# Minibinder substitutions against anaerobic ribonucleoside-triphosphate reductase-activating protein

The target is the anaerobic ribonucleoside-triphosphate reductase-activating protein from Vibrionaceae.

Target sequence: MNYSNINWIDDKNGDGCRLTLFVSGCPHKCEGCFNIKTWSYLSGDEYTIEIEDSIFAYFEKNKAYLKGLSILGGEPLAPRNVERVTMLLKRFKETYTDKDVWVWSGYTLEELTLPNQLESLKYIDTLVDGRYEESLRNTELYFRGSSNQRILTKNVHY

Starting binder: QKPTDEEILQAAAAQVREEFSEELGGDEEMFSIVVQLARGGDGEAEAEAKKEEYLAALPEEEQEEGRIKITWLVAQLRSKIRRKREARAAQ

The two are predicted to dock like this:
Amino acid sequence: MNYSNINWIDDKNGDGCRLTLFVSGCPHKCEGCFNIKTWSYLSGDEYTIEIEDSIFAYFEKNKAYLKGLSILGGEPLAPRNVERVTMLLKRFKETYTDKDVWVWSGYTLEELTLPNQLESLKYIDTLVDGRYEESLRNTELYFRGSSNQRILTKNVHY
Amino acid sequence: QKPTDEEILQAAAAQVREEFSEELGGDEEMFSIVVQLARGGDGEAEAEAKKEEYLAALPEEEQEEGRIKITWLVAQLRSKIRRKREARAAQ
């Protein structure tokens, strides 16, 4: 798996102050997408254990400020990404019982049927689901680009 | 009767000032930057530039902590704004 960016201290992608990982690779290729640079699975840099250890070291150093982890970019739950993303999320939730995980996916909850996708849902506290749709664009929505997208909560919606 | 977006911003900003007065330390320049960043919109690029200018003027050893503090305060303010807007929408 590759990633295109890490925003180490982020006030825009989820509730509270967060570390945000932008994964590479997206099978959806939505019209008007804000993240076109992340469509290739080969874009960005390799997501290594060394990078992940750096993320955890940063969380430990800044534990009082960071509320949680956000994963977006390309498609975090794509078949090519979801296994590695799930490993990260499992480690995160096992390390920090008091912090939350937000994931954005162009898949709807109903489309997440693969075993690795279903496994990832165990570690996601908030799922923002649905493909960006330019015809439904609304810049006043929190955490979403278009009105078809939903903010779903673990133990309420899945 | 319902509060406007500007009234919501000002109420949330007042809560942040009171609740995090120690973190702010009476720094009105920092607070102004935090409010402008949380407001967003057309002025966001200018607010980001002001933030970088403010941080660059700090001693080098204080710049990382200053960035974390500003970002954290913006996140607090955005969360309060969002909750107030949600409460208004539910009326």
């Amino acid at each position: 798996m590759n990633y295109s960016n890490i925003n180490w201290i982020d006030d825009k992608n989820g509730d509270g102050c967060r570390l945000t990982l932008f994964v590479s690779g997206c099978p959806h290729k939505c019209e008007g997408c804000f993240n076109i640079k992340t469509w290739s699975y080969l874009s960005g840099d390799e997501y290594t254990i060394e990078i992940e250890d750096s993320i955890f070291a940063y969380f430990e150093k800044n534990k009082a400020y960071l509320k949680g982890l956000s994963i977006l970019g390309g498609e975090p739950l794509a078949p090519r990404n979801v296994e590695r993303v799930t490993m990260l999320l499992k480690r995160f939730k096992e390390t920090y019982t008091d912090k939350d995980v937000w994931v954005w996916s162009g898949y709807t909850l109903e489309e997440l049927t693969l075993p690795n996708q279903l496994e990832s849902l165990k570690y996601i506290d908030t799922l923002v689901d649905g493909r960006y749709e330019e015809s439904l664009r609304n810049t006043e929505l929190y955490f979403r680009g278009s009105s078809n997208q939903r903010i779903l909560t673990k133990n309420v919606h899945y | 009767q319902k509060p406007t977006d500007e009234e919501i911003l000002q109420a949330a900003a007042a809560q942040v000032r009171e609740e995090f007065s120690e973190e702010l330390g009476g720094d009105e320049e920092m607070f102004s930057i935090v409010v402008q960043l949380a407001r967003g919109g057309d002025g966001e690029a200018e607010a980001e530039a002001k933030k970088e200018e403010y941080l660059a003027a700090l001693p080098e050893e204080e710049q990382e902590e200053g960035r974390i503090k500003i970002t954290w305060l913006v996140a607090q303010l955005r969360s309060k704004i969002r909750r107030k807007r949600e409460a208004r929408a539910a009326q």

All structures and outcomes here are computed predictions, and none has been measured experimentally.

## E44R and A75R

Binder Glu44, in helix 3, forms a salt bridge with target Lys12, while Ala75, in helix 4, sits against target Asp11, Gly16 and Cys17. Is the E44R/A75R variant predicted to hold onto the target as well as the starting design, the initial reference?

Result: No, its predicted hold is far weaker, and the reference stays. No reliable bound arrangement emerges. Arg44 could repel Lys12 and Arg75 could crowd a close fit, but their effects cannot be separated.

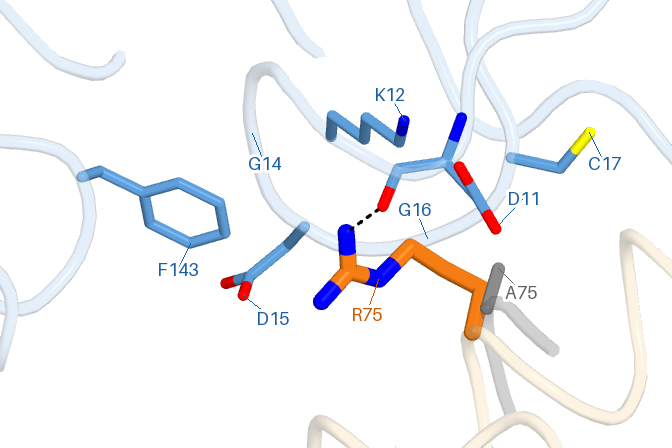
A75R near target Asp11, Gly16 and Cys17, with the old side chain gray, the new one orange and target residues blue. In every panel, a dashed line is a polar contact in that particular model; the discussion ignores those that don't recur across predictions.

## E64L and E65F

In helix 4, binder Glu64 pairs with target Lys61, and Glu65 hydrogen-bonds to target Tyr65. Would the E64L/E65F variant outcompete the reference for the target?

Result: No, it is predicted to lose by a wide margin and is dropped. Leu64 finds no lasting partner, while Phe65 rests against Tyr65. The nonpolar contact apparently does not repay the lost polar interactions.

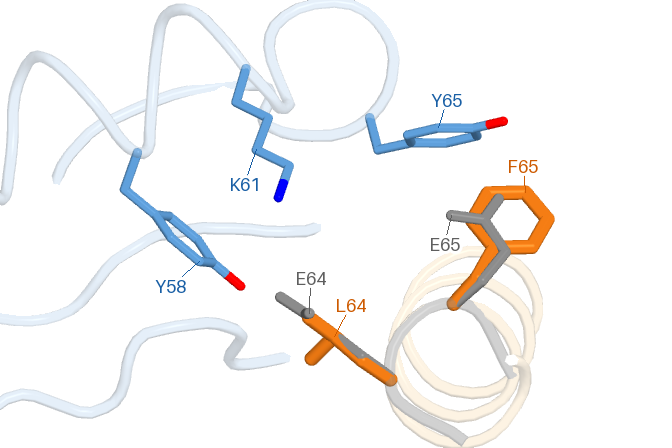
E64L and E65F near target Tyr58, Lys61 and Tyr65.

## W72F and V74F

Binder Trp72 lies against target Cys17 and Tyr65, and Val74 touches target Asp11, both from helix 4. Relative to the reference, is the W72F/V74F variant a tighter or a looser binder?

Result: Much looser, as modelled, so the reference stands. Phe72 keeps only Tyr65, and Phe74 still touches Asp11. Binder Glu64, Arg67 and Ile68 gain contacts, but Ala75 leaves Asp11 and Cys17, and the Glu44 salt bridge disappears. The bulkier Phe74 may shift the helix, though it is not tested alone.

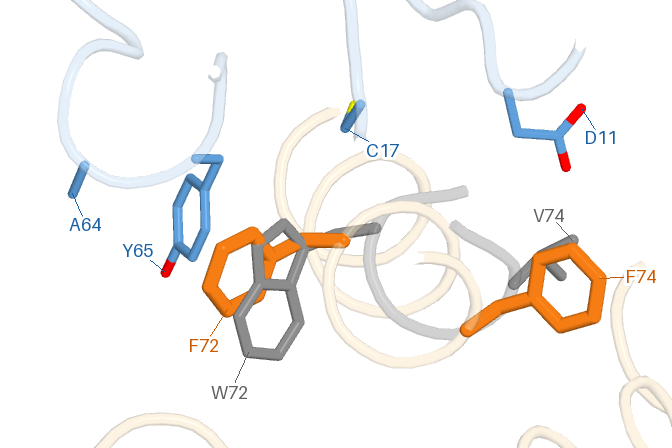
W72F and V74F near target Asp11, Cys17 and Tyr65.

## R82K

Binder Arg82, late in helix 4, forms a salt bridge with target Asp15 and leans on Tyr142 and Phe143. Does the R82K variant gain or lose affinity?

Result: It loses a great deal of predicted affinity and is not kept. Lys82 touches and hydrogen-bonds to Tyr142 but misses Asp15 and Phe143, and binder Ser79 also loses its hydrogen bond to Asp15. Arginine's broad, flat tip probably spans the acid and rings in a way lysine cannot.

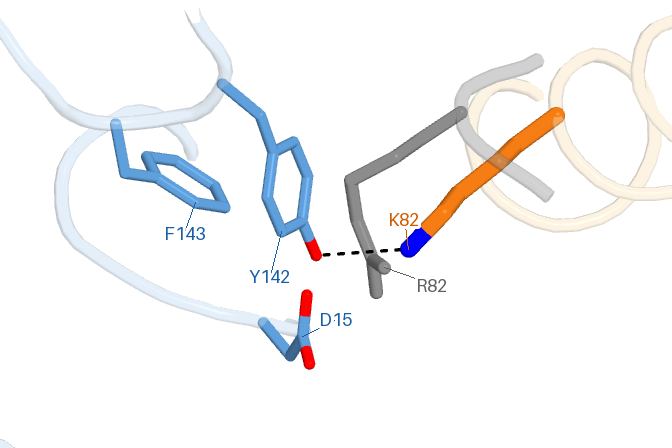
R82K near target Asp15, Tyr142 and Phe143.

## T71E

Binder Thr71, in helix 4, nestles against target Ile9, Asp10 and Asp11. Assume T71E is introduced. Is binding predicted to drop?

Result: Yes, it is predicted to drop sharply, leaving the reference in place. Glu71 rests only on Ile9 and brings negative charge close to Asp11. Repulsion from this acidic loop is a likely cause.

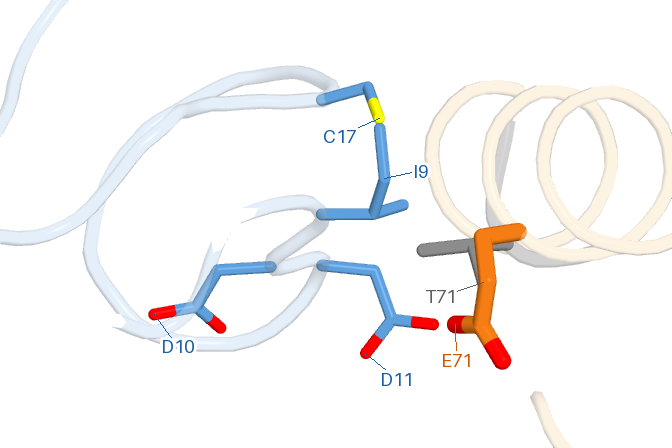
T71E near target Ile9, Asp10 and Asp11.

## D5E and W72K

Binder Asp5, in helix 1, has no regular target partner, whereas Trp72 covers target Cys17 and Tyr65. Does the D5E/W72K variant hold on as well as the reference?

Result: No, it is predicted to hold far less well and is discarded. Its position on the target becomes uncertain. Replacing an aromatic ring with a flexible, charged chain is the likelier problem, although D5E may contribute.

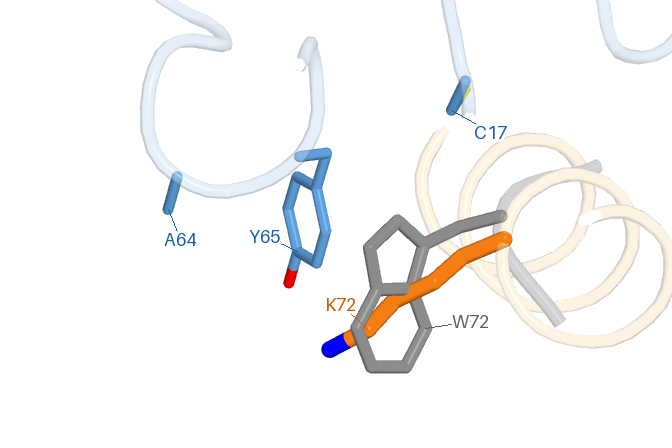
W72K near target Cys17, Ala64 and Tyr65.

## E64H and A75Y

Binder Glu64 pairs with target Lys61, and Ala75 fits against target Asp11, Gly16 and Cys17. Would the E64H/A75Y variant outcompete the reference?

Result: No, it is expected to lose heavily, so neither substitution stays. His64 trades Lys61 for packing and a hydrogen bond with target Tyr58, and Tyr75 keeps only Gly16 and Cys17. Binder Arg67 takes over target Ile9 from Ile68, Val74 leaves Asp11, and Arg78 loses its hydrogen bond to the Asp11 backbone. The large ring may push the helix off this loop, though E64H could share responsibility.

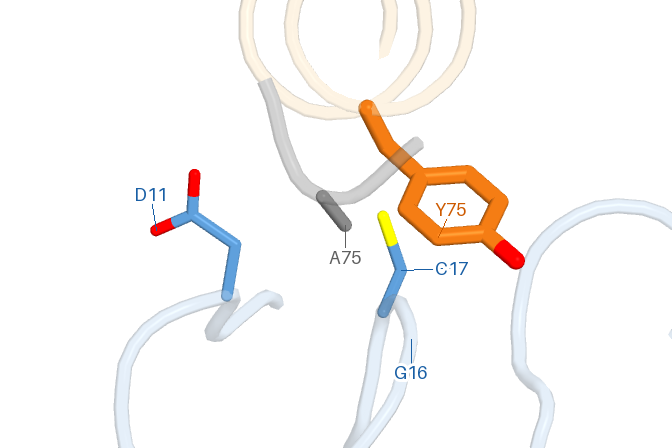
A75Y near target Asp11, Gly16 and Cys17.

## R82M

Binder Arg82 links target Asp15 with Tyr142 and Phe143. Is the R82M variant a tighter or a looser binder than the reference?

Result: Looser in the prediction, though less severely than R82K, and the reference remains. Met82 touches both rings but cannot form the salt bridge. Together, these variants suggest that the position needs both aromatic packing and a charge that reaches Asp15.

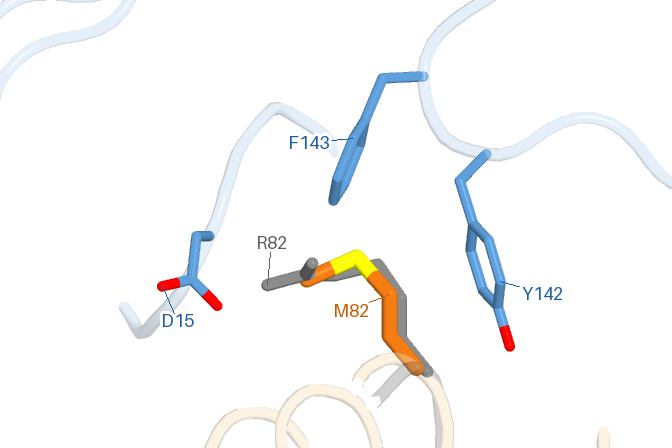
R82M near target Asp15, Tyr142 and Phe143.

## A75Q and R78N

Binder Ala75 adjoins target Asp11, Gly16 and Cys17. A turn along helix 4, Arg78 forms a salt bridge with Asp11, hydrogen-bonds to its backbone and touches target Lys12 despite their like charges. Does the A75Q/R78N variant gain or lose affinity?

Result: Predicted affinity falls steeply, and the variant is set aside. It settles into no dependable binding position. Gln75 may be too large, and the short, neutral Asn78 cannot supply a salt bridge; either could be responsible.

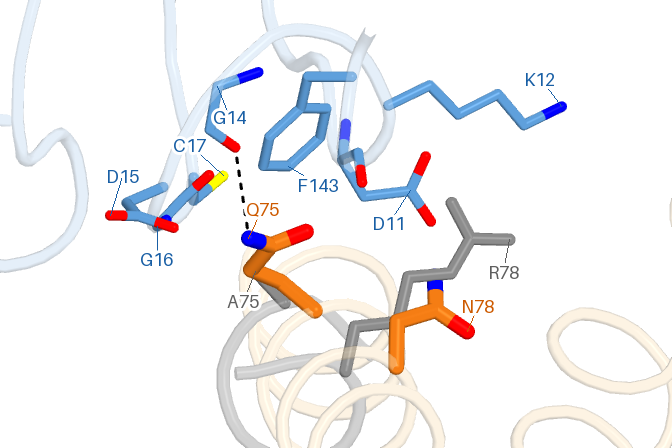
A75Q and R78N near target Asp11, Lys12, Gly16 and Cys17.

## W72F and Q76E

Binder Trp72 contacts target Cys17 and Tyr65, while Gln76, also in helix 4, makes no persistent target contact. With W72F and Q76E introduced, is binding predicted to drop?

Result: No, it is predicted to rise, and this variant becomes the reference. Phe72 rests on Tyr65 alone, and Glu76 has no stable partner on the target. These contacts do not explain the gain, and neither substitution can take sole credit. Phenylalanine is evidently acceptable here, which points toward V74F in the earlier pairing.

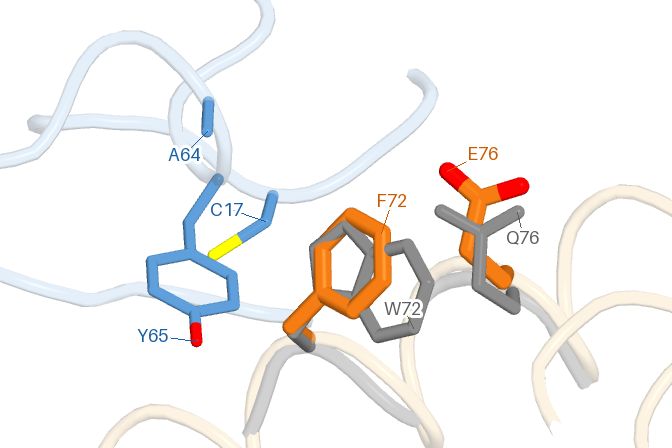
W72F and Q76E near target Cys17, Ala64 and Tyr65.

## R78K

In the new reference, binder Arg78 engages the side chain and backbone of target Asp11, close to the positive Lys12. Does the R78K variant hold on as well as before?

Result: Yes, and the prediction has it holding even better, so it becomes the reference. Lys78 preserves the salt bridge and backbone hydrogen bond and remains near Lys12. Binder Phe72 now reaches Cys17, while Glu44 loses its salt bridge with Lys12. The slimmer lysine may let the helix seat more closely.

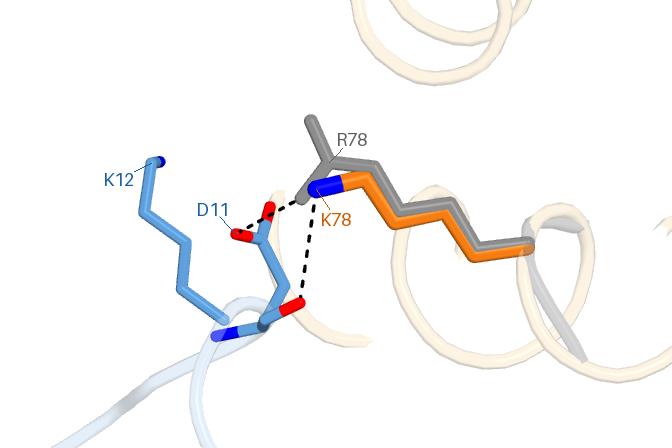
R78K near target Asp11 and Lys12.

## K69R

Binder Lys69, in helix 4, now lies along target Tyr65. Would the K69R variant outcompete the reference?

Result: Plausibly not; they look evenly matched in the prediction, and Lys69 stays. Arg69 makes the same contact, probably because either long side chain can rest against the ring.

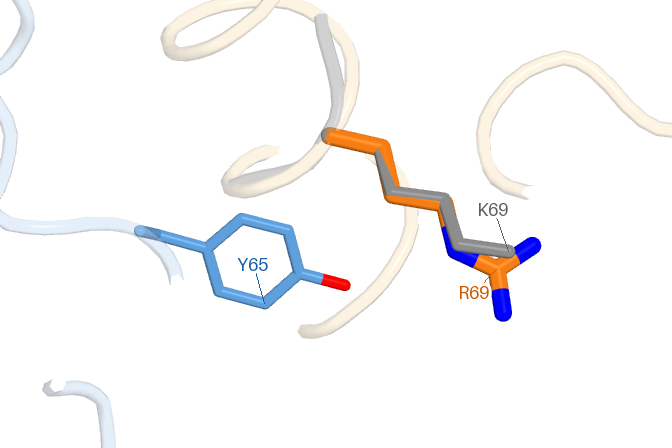
K69R near target Tyr65.

## K69L

Binder Lys69 flanks target Tyr65. Relative to the reference, is the K69L variant a tighter or a looser binder?

Result: Neither; modelled affinity is about the same, and the reference is retained. Leu69 only grazes Tyr65, and binder Glu65 loses its hydrogen bond to that residue. Neither this bond nor the charge at position 69 appears essential.

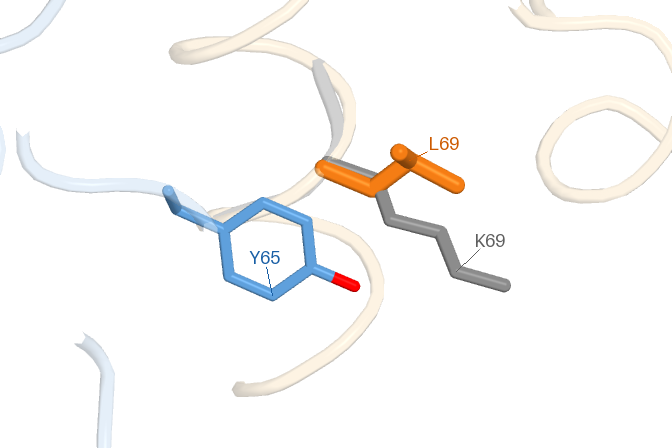
K69L near target Tyr65.

## I8V

Binder Ile8, in helix 1, makes no sustained contact with the target. Does the I8V variant gain or lose affinity?

Result: Neither; predicted affinity is essentially unchanged, so Ile8 stays. Val8 also lies away from the interface, where trimming the side chain presumably matters little.

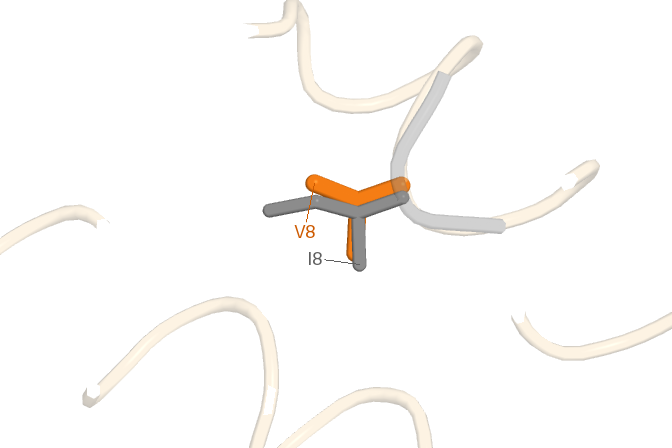
I8V, with no target residue close enough to be drawn.

## E48Y and A75S

Binder Glu48, in helix 3, forms a salt bridge with target Lys12, and Ala75 meets target Asp11, Gly16 and Cys17. Assume E48Y and A75S are introduced. Is binding predicted to drop?

Result: Yes, it is predicted to drop, and the reference holds. Tyr48 offers Lys12 only a hydrogen bond, Ser75 loses Asp11, and Phe72 slips off Cys17. Binder Arg83 moves away from the like-charged target Lys67, apparently without enough benefit. The lost salt bridge or the added hydroxyl at position 75 could explain the decline.

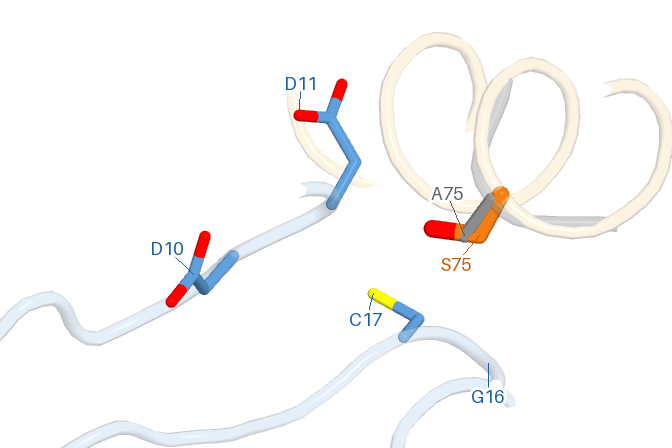
A75S near target Asp11, Gly16 and Cys17.

## What the target wants from a binder

The best design overall carries W72F, Q76E and R78K and is predicted to bind better than the start.

Final binder: QKPTDEEILQAAAAQVREEFSEELGGDEEMFSIVVQLARGGDGEAEAEAKKEEYLAALPEEEQEEGRIKITFLVAELKSKIRRKREARAAQ

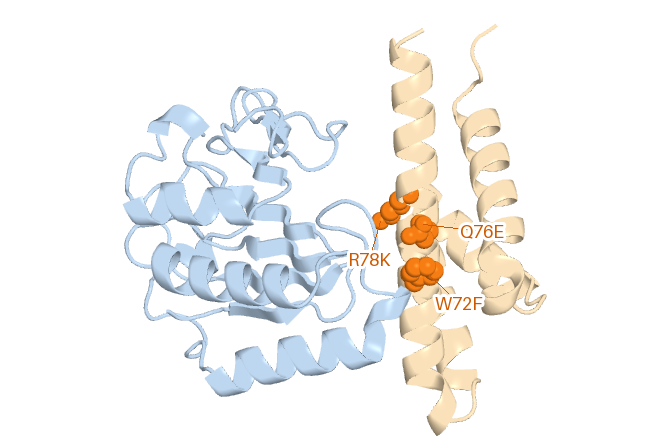
The final complex, with the target pale blue, the binder pale orange and the side chains that differ from the start as orange spheres.

The predictions favor an interface carried by binder helix 4, with positive and polar side chains facing the target's acidic loop. Lysine is preferred to arginine at position 78, opposite Asp11. Position 82 favors arginine, which reaches Asp15, Tyr142 and Phe143 together. Binder Ser79 and Arg83 also engage Asp15, Arg85 hydrogen-bonds to Tyr142, and Glu48 in helix 3 pairs with Lys12.

For packing, the models favor an aromatic ring at binder position 72 against target Cys17 and Tyr65, beside Ile68 on Ile9 and Tyr65. Compact, uncharged Thr71, Val74 and Ala75 suit the close approach to Asp11. Binder positions 8 and 69 tolerate the replacements tried.

The predictions argue against an acid at position 71 and against lysine or methionine at 82. They also disfavor enlarging 74 or 75, putting lysine at 72, putting asparagine at 78 and making both 64 and 65 nonpolar, although that evidence comes only from paired substitutions.